# Reading an antibody interface with an HMA domain-containing protein

The target, an HMA domain-containing protein: MEKVTFNIEGMHCGSCAVGIQMLTSQMDGVTSAEVTYEGKKGTFEYDPTKVKKEDIIKAIADLGYKASE

The starting antibody Fv: VH: EVQLVESGGGLVQPGGSLRLSCAASGFTSDYDTDNWVRQAPGKGLEWVGEINSEAEGYTTHYAESVKGRFTISRDDSKNSLYLQMNSLKTEDTAVYYCAREDFYKDSYGRFIRGGMPWGQGTTVTVSS VL: DIVMTQTPLSLSVTPGQPASISCKSSQSDQLKLLILFLNWVLQKPGQSPQRLIYEASKRDSGVPDRFSGSGSGTDFTLKISRVEAEDVGVYYCMQSLEGLTFGQGTKLEIK

Structure prediction before any mutation:
């Protein structure tokens, strides 16, 4: 298991954070997804044999937000 | 399961204030987002605003048409949602619904979309 | 802001016949996963709204399987394979990522 924290740009509401959590927590290999609107951050735990942090970044981008370390 | 009941509607003059309540009964989740939605006579559904769960810091967001005049709050100890409406205008005349987006975590830590119960609505009429 | 556009706005159907309602969203390149936040809501005459479909194609509990949703990108469809009298009402598509945004509604009537 690996852990990464991203800064997340473009969230305008708490529902955005909930949406990111729903999407990323359902990705195969992601075991924890904690996103806060107020912190503008997401912290993810994942199995690197199933998913890469770049896949998480892309999923967040596909919702219209931008994740960076 | 979860039932929502709105109350507090009535007749009010332009510029007045009114407070709506939405009481939840039945099982509730820790991850819900509560919404107010309104429907003017003969019109479609219009979102008013949201309040998020404690997990998201009870953050609120509003439609532009009500921003600065309406305030959403919640009291989890009473399983209740509130809409404080100030500086009311005739275009605020509508049936007001509460609706709850439920979420839960499964045994794998996945954040799963649950039900979306709606209340029966309460009518607000803003007229001279 | 996400804008949801429904067609048709009114639909009159003979009982037992199929019905189809289209919903198109405005989009930017950044909203490629709207399918996960696309819902269909029915408001029967004199009743409050109720969600029928979430995540574009998943039926809520108790929704008959004659209702089906599909779509991709910005184009979504609700189909009713055989319309029954109890299906009359106004159908809204609804986007739930950033607040709730409703289409204009499609009034379904029996002819």
């Amino acid at each position: 298991m690996e852990k990464v924290t991203f800064n997340i740009e473009g969230m305008h509401c708490g529902s955005c954070a909930v949406g990111i959590q729903m999407l990323t927590s359902q990705m195969d290999g992601v075991t924890s997804a904690e996103v806060t609107y107020e912190g503008k951050k997401g912290t993810f735990e994942y199995d690197p044999t199933k998913v890469k942090k770049e896949d998480i970044i892309k999923a967040i981008a596909d919702l219209g937000y931008k994740a960076s370390e | 399961e979860v039932q929502l009941v709105e109350s507090g509607g009535g007749l009010v003059q332009p510029g007045g204030s009114l407070r709506l309540s939405c009481a939840a009964s039945g099982f509730t989740s820790d991850y819900d987002t509560d919404n107010w939605v309104r429907q003017a006579p003969g019109k479609g559904l219009e979102w008013v605003g949201e309040i998020n769960s404690e997990a998201e810091g009870y953050t609120t967001h509003y439609a532009e048409s009500v921003k600065g005049r309406f305030t959403i709050s919640r009291d989890d100890s009473k399983n209740s949602l509130y809409l404080q409406m100030n500086s009311l205008k005739t275009e605020d005349t509508a049936v007001y619904y509460c609706a709850r987006e439920d979420f839960y975590k499964d045994s794998y830590g996945r954040f799963i979309r649950g039900g979306m119960p709606w209340g029966q609505g309460t009518t607000v009429t803003v007229s001279s | 802001d996400i804008v949801m556009t429904q067609t048709p706005l009114s639909l009159s159907v003979t009982p037992g016949q199929p019905a189809s309602i289209s919903c198109k969203s405005s989009q930017s390149d950044q909203l490629k996963l709207l399918i996960l936040f696309l819902n269909w809501v029915l408001q029967k005459p004199g009743q409050s709204p109720q969600r029928l479909i979430y995540e574009a194609s998943k039926r809520d509990s108790g929704v008959p399987d004659r209702f089906s949703g599909s779509g991709s990108g910005t184009d979504f469809t609700l189909k009713i394979s055989r319309v029954e009298a109890e299906d009359v009402g106004v159908y809204y598509c609804m986007q739930s990522l950033e607040g709730l945004t409703f289409g204009q509604g499609t009034k379904l009537e029996i002819k």

The site centers on the target helix from Gly14 to Gln26, flanked by a strand and loop spanning Glu34 to Glu38 and by a patch from Asp62 to Tyr65. At the start, CDR-H3 lies against target Met22, Ser25 and Gln26, CDR-H2 sits near the beginning of the helix, and CDR-L1 covers target Asp62.

Every gain, loss or lack of change described here is a computational estimate, as is every structure. Numbering is sequential along each chain, and residues without a heavy-chain or light-chain label belong to the target. Each trial is compared with the parent, the best design so far.

## CDR-H2, CDR-H3 and the central helix

Trial 1 combines heavy-chain E56D and R113P with light-chain L31S, and is predicted to be harmless but no better. The pose shifts, and heavy-chain Asp56 trades Val18 for packing and a hydrogen bond at Tyr37. Heavy-chain Pro113 still touches Met22, while heavy-chain Glu50 loses its hydrogen bonds to Ser15. Gains and losses may cancel, and the parent stays.

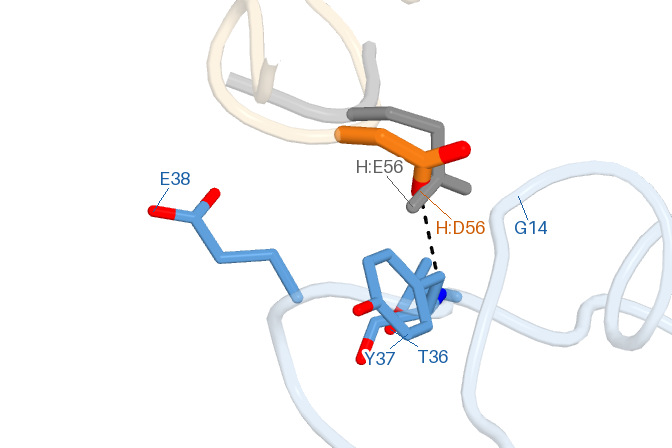
Heavy-chain E56D, with the old side chain in gray overlaid on the new pose, the new one in orange, and target Gly14, Thr36, Tyr37 and Glu38 in blue. Only one of the repeated predictions is pictured each time, with dashes for its possible hydrogen bonds; the text goes by what most predictions agree on, which may be fewer bonds.

Trial 2, heavy-chain G109K and F111E with light-chain F37N, is strongly disfavored by the calculation. The variant cannot be placed reliably, so only the old contacts offer clues. Heavy-chain Phe111 rests on Val18, Gln21 and Met22, and light-chain Phe37 on Gly19, Met22 and Leu63. Charged or polar replacements probably suit this largely nonpolar surface poorly.

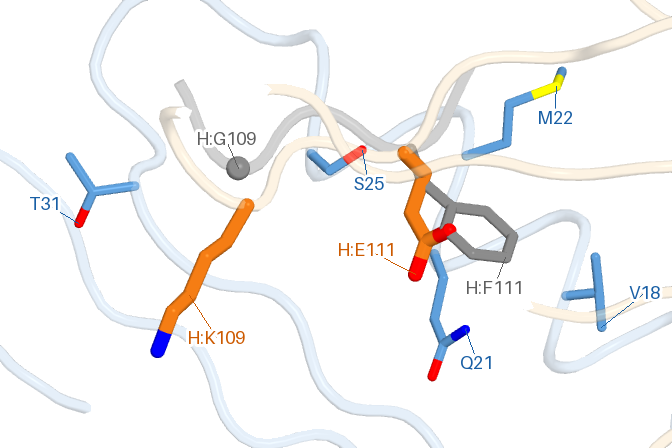
Heavy-chain F111E and G109K, overlaid on the parent's pose beside target Val18, Gln21, Met22 and Ser25.

## Around target Ser15 and along the helix

Trial 3 makes light-chain Q30S and E98D, and predicted binding is weaker. Light-chain Ser30 preserves the backbone hydrogen bond to Gly64. Light-chain Asp98 keeps Cys16 but loses Cys13 and the hydrogen bond to Tyr65, suggesting that the shorter acid lacks the necessary reach.

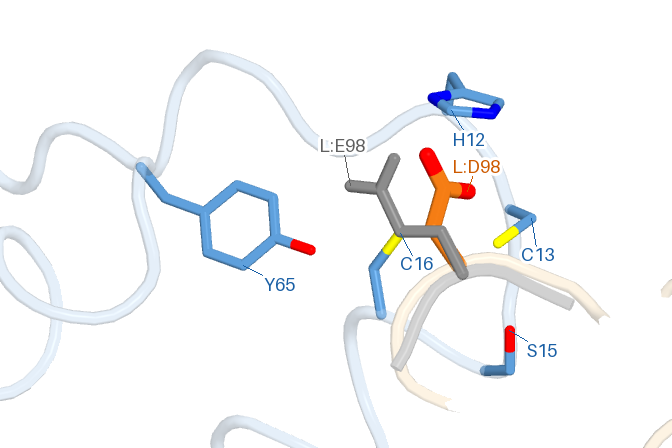
Light-chain E98D beside target Cys13, Cys16 and Tyr65.

Trial 4 brings together heavy-chain E50Q and F111L and light-chain F37L, and is inferior by the score. Heavy-chain Gln50 lets go of Ser15, and light-chain Leu37 gives up the ring's packing against Gly19, Met22 and Leu63. Heavy-chain Leu111 keeps its predecessor's contacts except Val18. The missing light-chain ring is a plausible cause, though no swap is isolated.

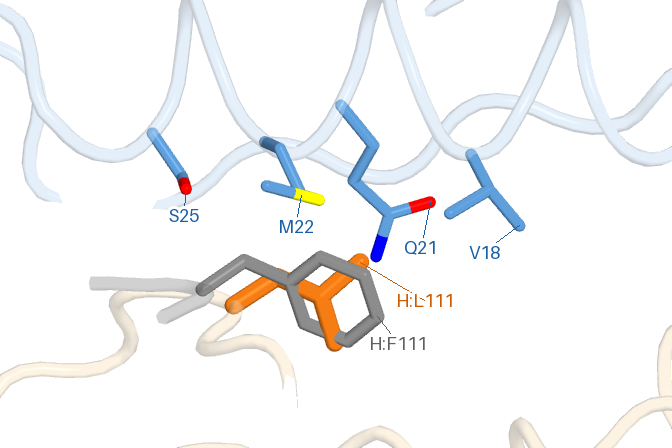
Heavy-chain F111L with target Val18, Gln21, Met22 and Ser25.

Trial 5, heavy-chain E50R, R110P and F111Q, is predicted to impair binding. In a shifted pose, heavy-chain Arg50 still bonds to Ser15, while heavy-chain Pro110 moves from Ser25 and Gln26 to Gln21. Heavy-chain Gln111 only grazes Met22, losing both the packing and the backbone hydrogen bonds to Ser25 and Gln26. The CDR-H3 swaps appear to unseat this part of the loop.

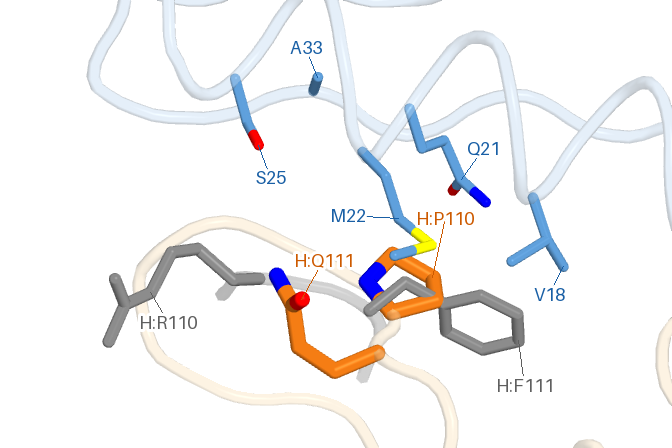
Heavy-chain F111Q and R110P near target Gln21, Met22 and Ser25, with the parent overlaid on the new pose.

Trial 6 introduces light-chain L97D and G99H, a pair predicted to be harmful. Light-chain Leu97 loosely borders Cys16, Leu63 and Tyr65, among others. Its replacement bonds to Ser15 through its backbone, but heavy-chain Glu50 loses Ser15 and light-chain His99 finds no lasting partner. An acid in these fairly nonpolar surroundings may cost more than the new bond returns.

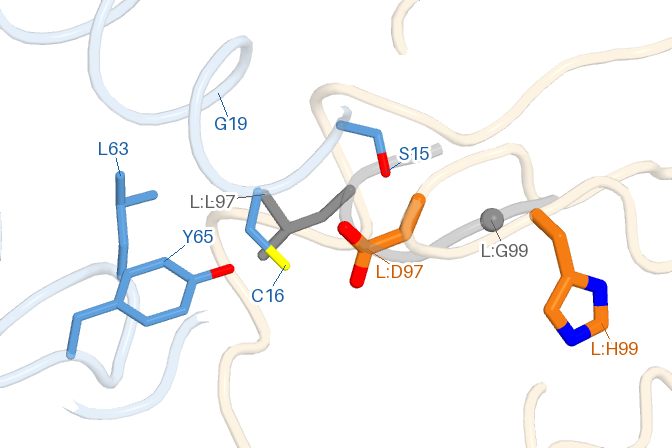
Light-chain L97D and G99H with target Ser15, Cys16, Leu63 and Tyr65.

Trial 7 makes heavy-chain F111L and I112L, and predicted binding is much stronger. Heavy-chain Leu111 leaves Val18 but retains Gln21, Met22 and its backbone bonds to Ser25 and Gln26, while heavy-chain Leu112 stays on Gln26. Elsewhere, heavy-chain Glu56 gains a hydrogen bond to the Tyr37 backbone and heavy-chain His61 loses one to His12. The leucines may seat the loop better, but these modest changes do not explain so large a gain. Both swaps carry forward.

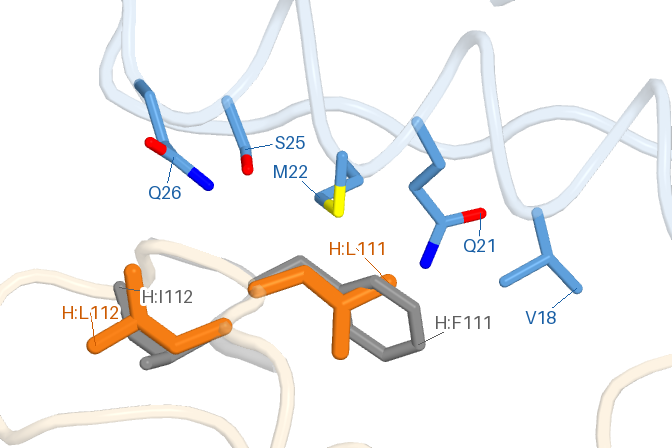
Heavy-chain F111L and I112L against target Gln21, Met22, Ser25 and Gln26.

## The light-chain loops and CDR-H1

Trial 8, light-chain Q30L, L33Y and G99T, is disfavored relative to the new parent. Light-chain Leu30 adds packing on Gly64, and light-chain Thr99 engages Cys13 and Ser15. Light-chain Tyr33 still meets Leu23, Asp62 and Leu63 but loses the backbone hydrogen bond to Asp62, perhaps because its bulk displaces the loop. Added contacts need not make a better design.

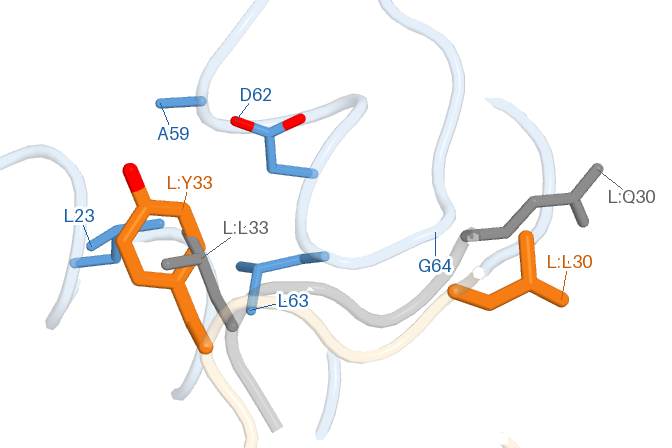
Light-chain L33Y and Q30L near target Leu23, Asp62, Leu63 and Gly64.

Trial 9 combines light-chain E55R, E98I and G99A, and predicted binding weakens. Light-chain positions 55 and 99 have little contact before or after. Light-chain Ile98 loses Cys16, and its side chain cannot hydrogen-bond to Tyr65. Together with trial 3, this suggests that both the length and the polarity of glutamate matter.

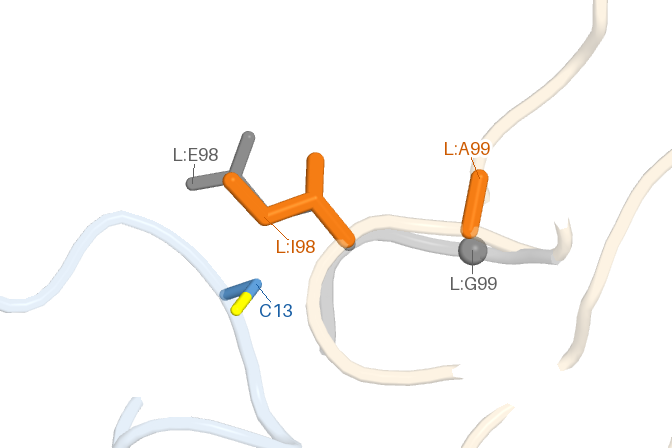
Light-chain E98I and G99A near target Cys13, with the parent overlaid on the new pose.

Trial 10, heavy-chain Y31S with light-chain L36N, is neutral by the score. The old side chains only brush Gln21 and Leu23, respectively, and the new ones form nothing firm, so there seems little to lose in this pose. The parent is retained.

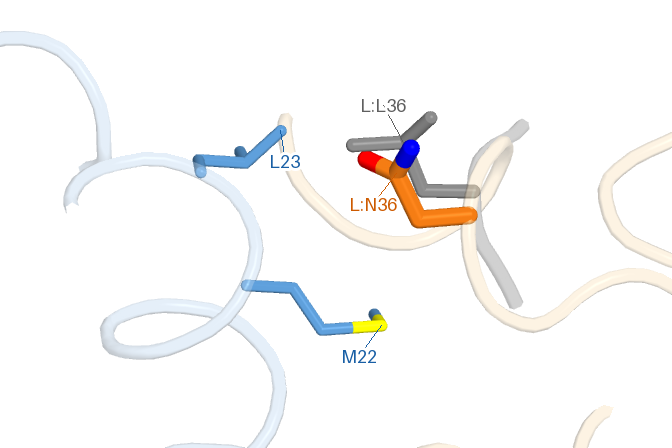
Light-chain L36N beside target Met22 and Leu23, with the parent overlaid on the new pose.

Trial 11 joins heavy-chain T33I to light-chain K32I and L100W, and is predicted to improve binding. Light-chain Lys32 packs and backbone-bonds with Asp62, whereas light-chain Ile32 lies against Leu63. Light-chain Leu36 also settles onto Gly19 and Met22. Heavy-chain Ile33 barely reaches the target, and light-chain Trp100 has no stable contact with it. Better nonpolar packing by CDR-L1 is a reasonable reading, although indirect effects are possible. All three swaps enter the parent.

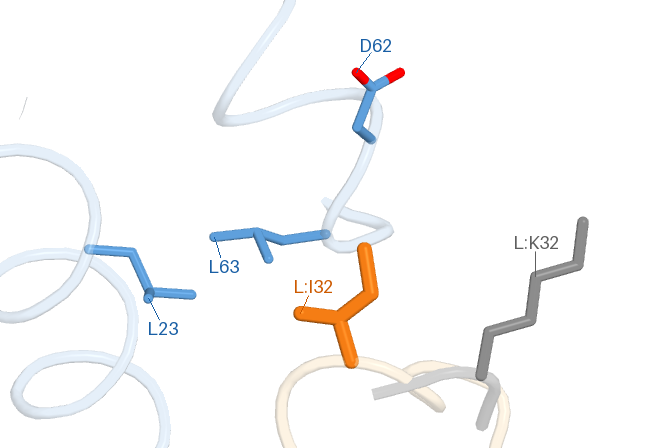
Light-chain K32I with target Leu23, Asp62 and Leu63, with the earlier binder overlaid on the new pose.

Trial 12, heavy-chain L112S with light-chain L33V and F37S, is far inferior by the score. Heavy-chain position 112 is marginal to the interface either way. Light-chain Val33 keeps Leu63 and Tyr65 but loses Gly19, and light-chain Ser37 abandons the ring's contacts with Ser15, Val18 and Gly19. Glycine leaves a hollow in the helix surface, which these smaller side chains probably cannot fill.

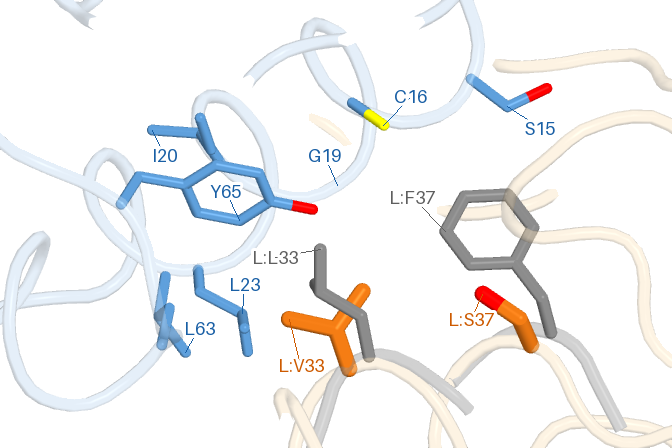
Light-chain L33V and F37S facing target Ser15, Gly19, Leu63 and Tyr65.

## The Glu34 strand and the Gly19 face

Trial 13 makes heavy-chain A55R and light-chain Q30N, and is favored by the calculation. Where heavy-chain Ala55 merely skims Glu38, the arginine forms a salt bridge with Glu34 and a hydrogen bond to the Val35 backbone. A long, positive side chain plausibly suits this acidic flank. Light-chain Asn30 exchanges packing on Tyr65 for a hydrogen bond to the Leu63 backbone, so either swap could contribute. Both are kept.

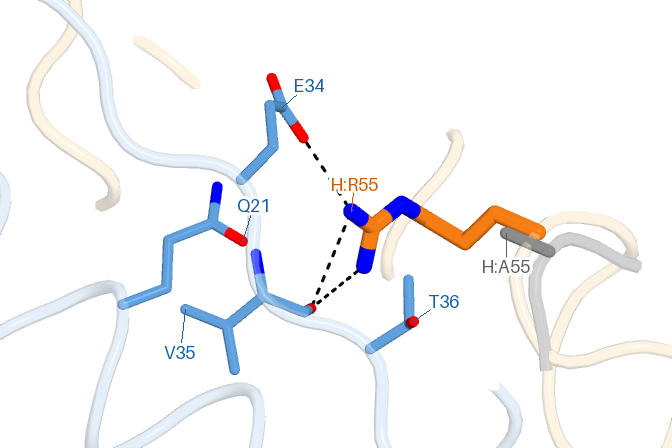
Heavy-chain A55R beside target Gln21, Glu34, Val35 and Thr36.

Trial 14, light-chain I32V, F37Y and S96G, leaves predicted binding about unchanged. Light-chain Val32 holds Leu63, and light-chain Tyr37 still covers Ser15 and Gly19 while bonding to their backbones. That gain may be offset as light-chain Gly96 loses the bond to Ser15 and light-chain Asn30 loses its bond to Leu63. The parent stands.

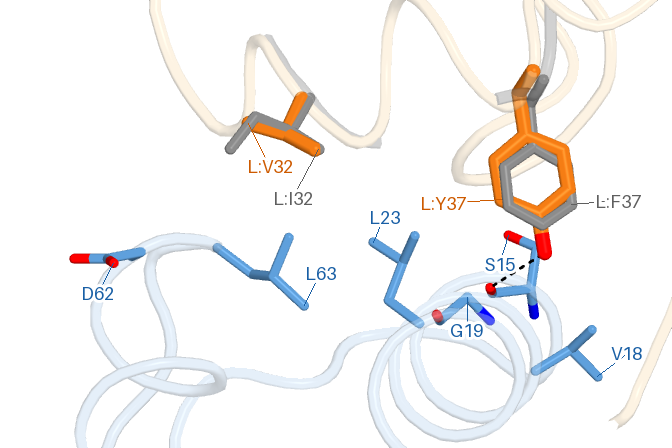
Light-chain F37Y and I32V with target Ser15, Val18, Gly19 and Leu63.

Trial 15 combines heavy-chain I33F with light-chain N30I and F37N, and is predicted to be harmful. Heavy-chain Phe33 gains packing on Gly14, Ser15 and Val18. However, light-chain Ile30 drops the hydrogen bond to Leu63, and light-chain Asn37 disengages from the helix. The new ring apparently does not make up for these losses.

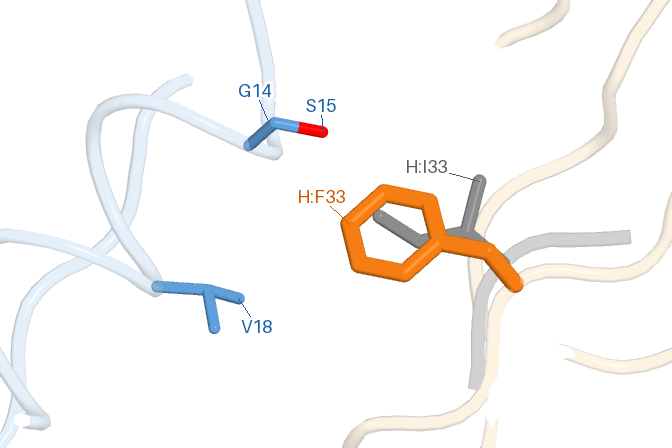
Heavy-chain I33F next to target Gly14, Ser15 and Val18.

## The whole interface

The best design comes from trial 13: VH: EVQLVESGGGLVQPGGSLRLSCAASGFTSDYDIDNWVRQAPGKGLEWVGEINSEREGYTTHYAESVKGRFTISRDDSKNSLYLQMNSLKTEDTAVYYCAREDFYKDSYGRLLRGGMPWGQGTTVTVSS VL: DIVMTQTPLSLSVTPGQPASISCKSSQSDNLILLILFLNWVLQKPGQSPQRLIYEASKRDSGVPDRFSGSGSGTDFTLKISRVEAEDVGVYYCMQSLEGWTFGQGTKLEIK

It carries heavy-chain T33I, A55R, F111L and I112L, plus light-chain Q30N, K32I and L100W. It is far superior to the start by the score, and its interface is modelled with confidence.

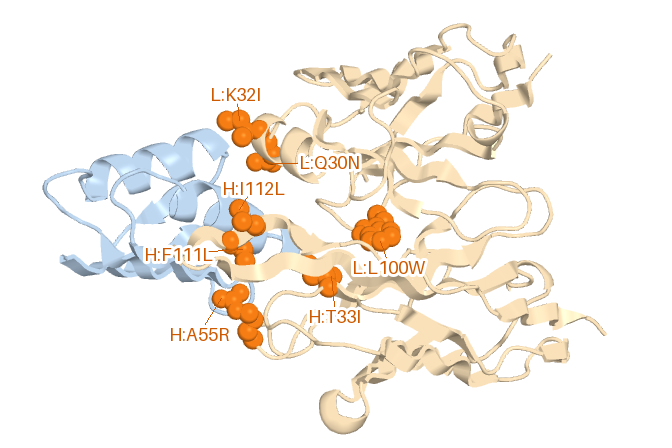
The final complex, with the target pale blue, the binder pale orange and side chains that differ from the start as orange spheres.

The predictions favor nonpolar cover for the central helix. That means an aromatic ring at light-chain 37 and leucine at light-chain 33 over Gly19, with isoleucine or valine at light-chain 32 on neighboring Leu63. They also favor leucines at heavy-chain 111 and 112, the former packing on Met22 while its backbone bonds to Ser25 and Gln26.

Around this core, the preferred designs place polar groups within reach of partners: heavy-chain Arg55 by Glu34 and light-chain Asn30 by the Leu63 backbone. Light-chain Glu98 also looks worth keeping, although its Tyr65 bond is not among the final contacts. The calculations argue against polar replacements at heavy-chain 111, tyrosine or valine at light-chain 33, and especially removal of the light-chain 37 ring. Every variant lacking that ring is disfavored, though always alongside other swaps.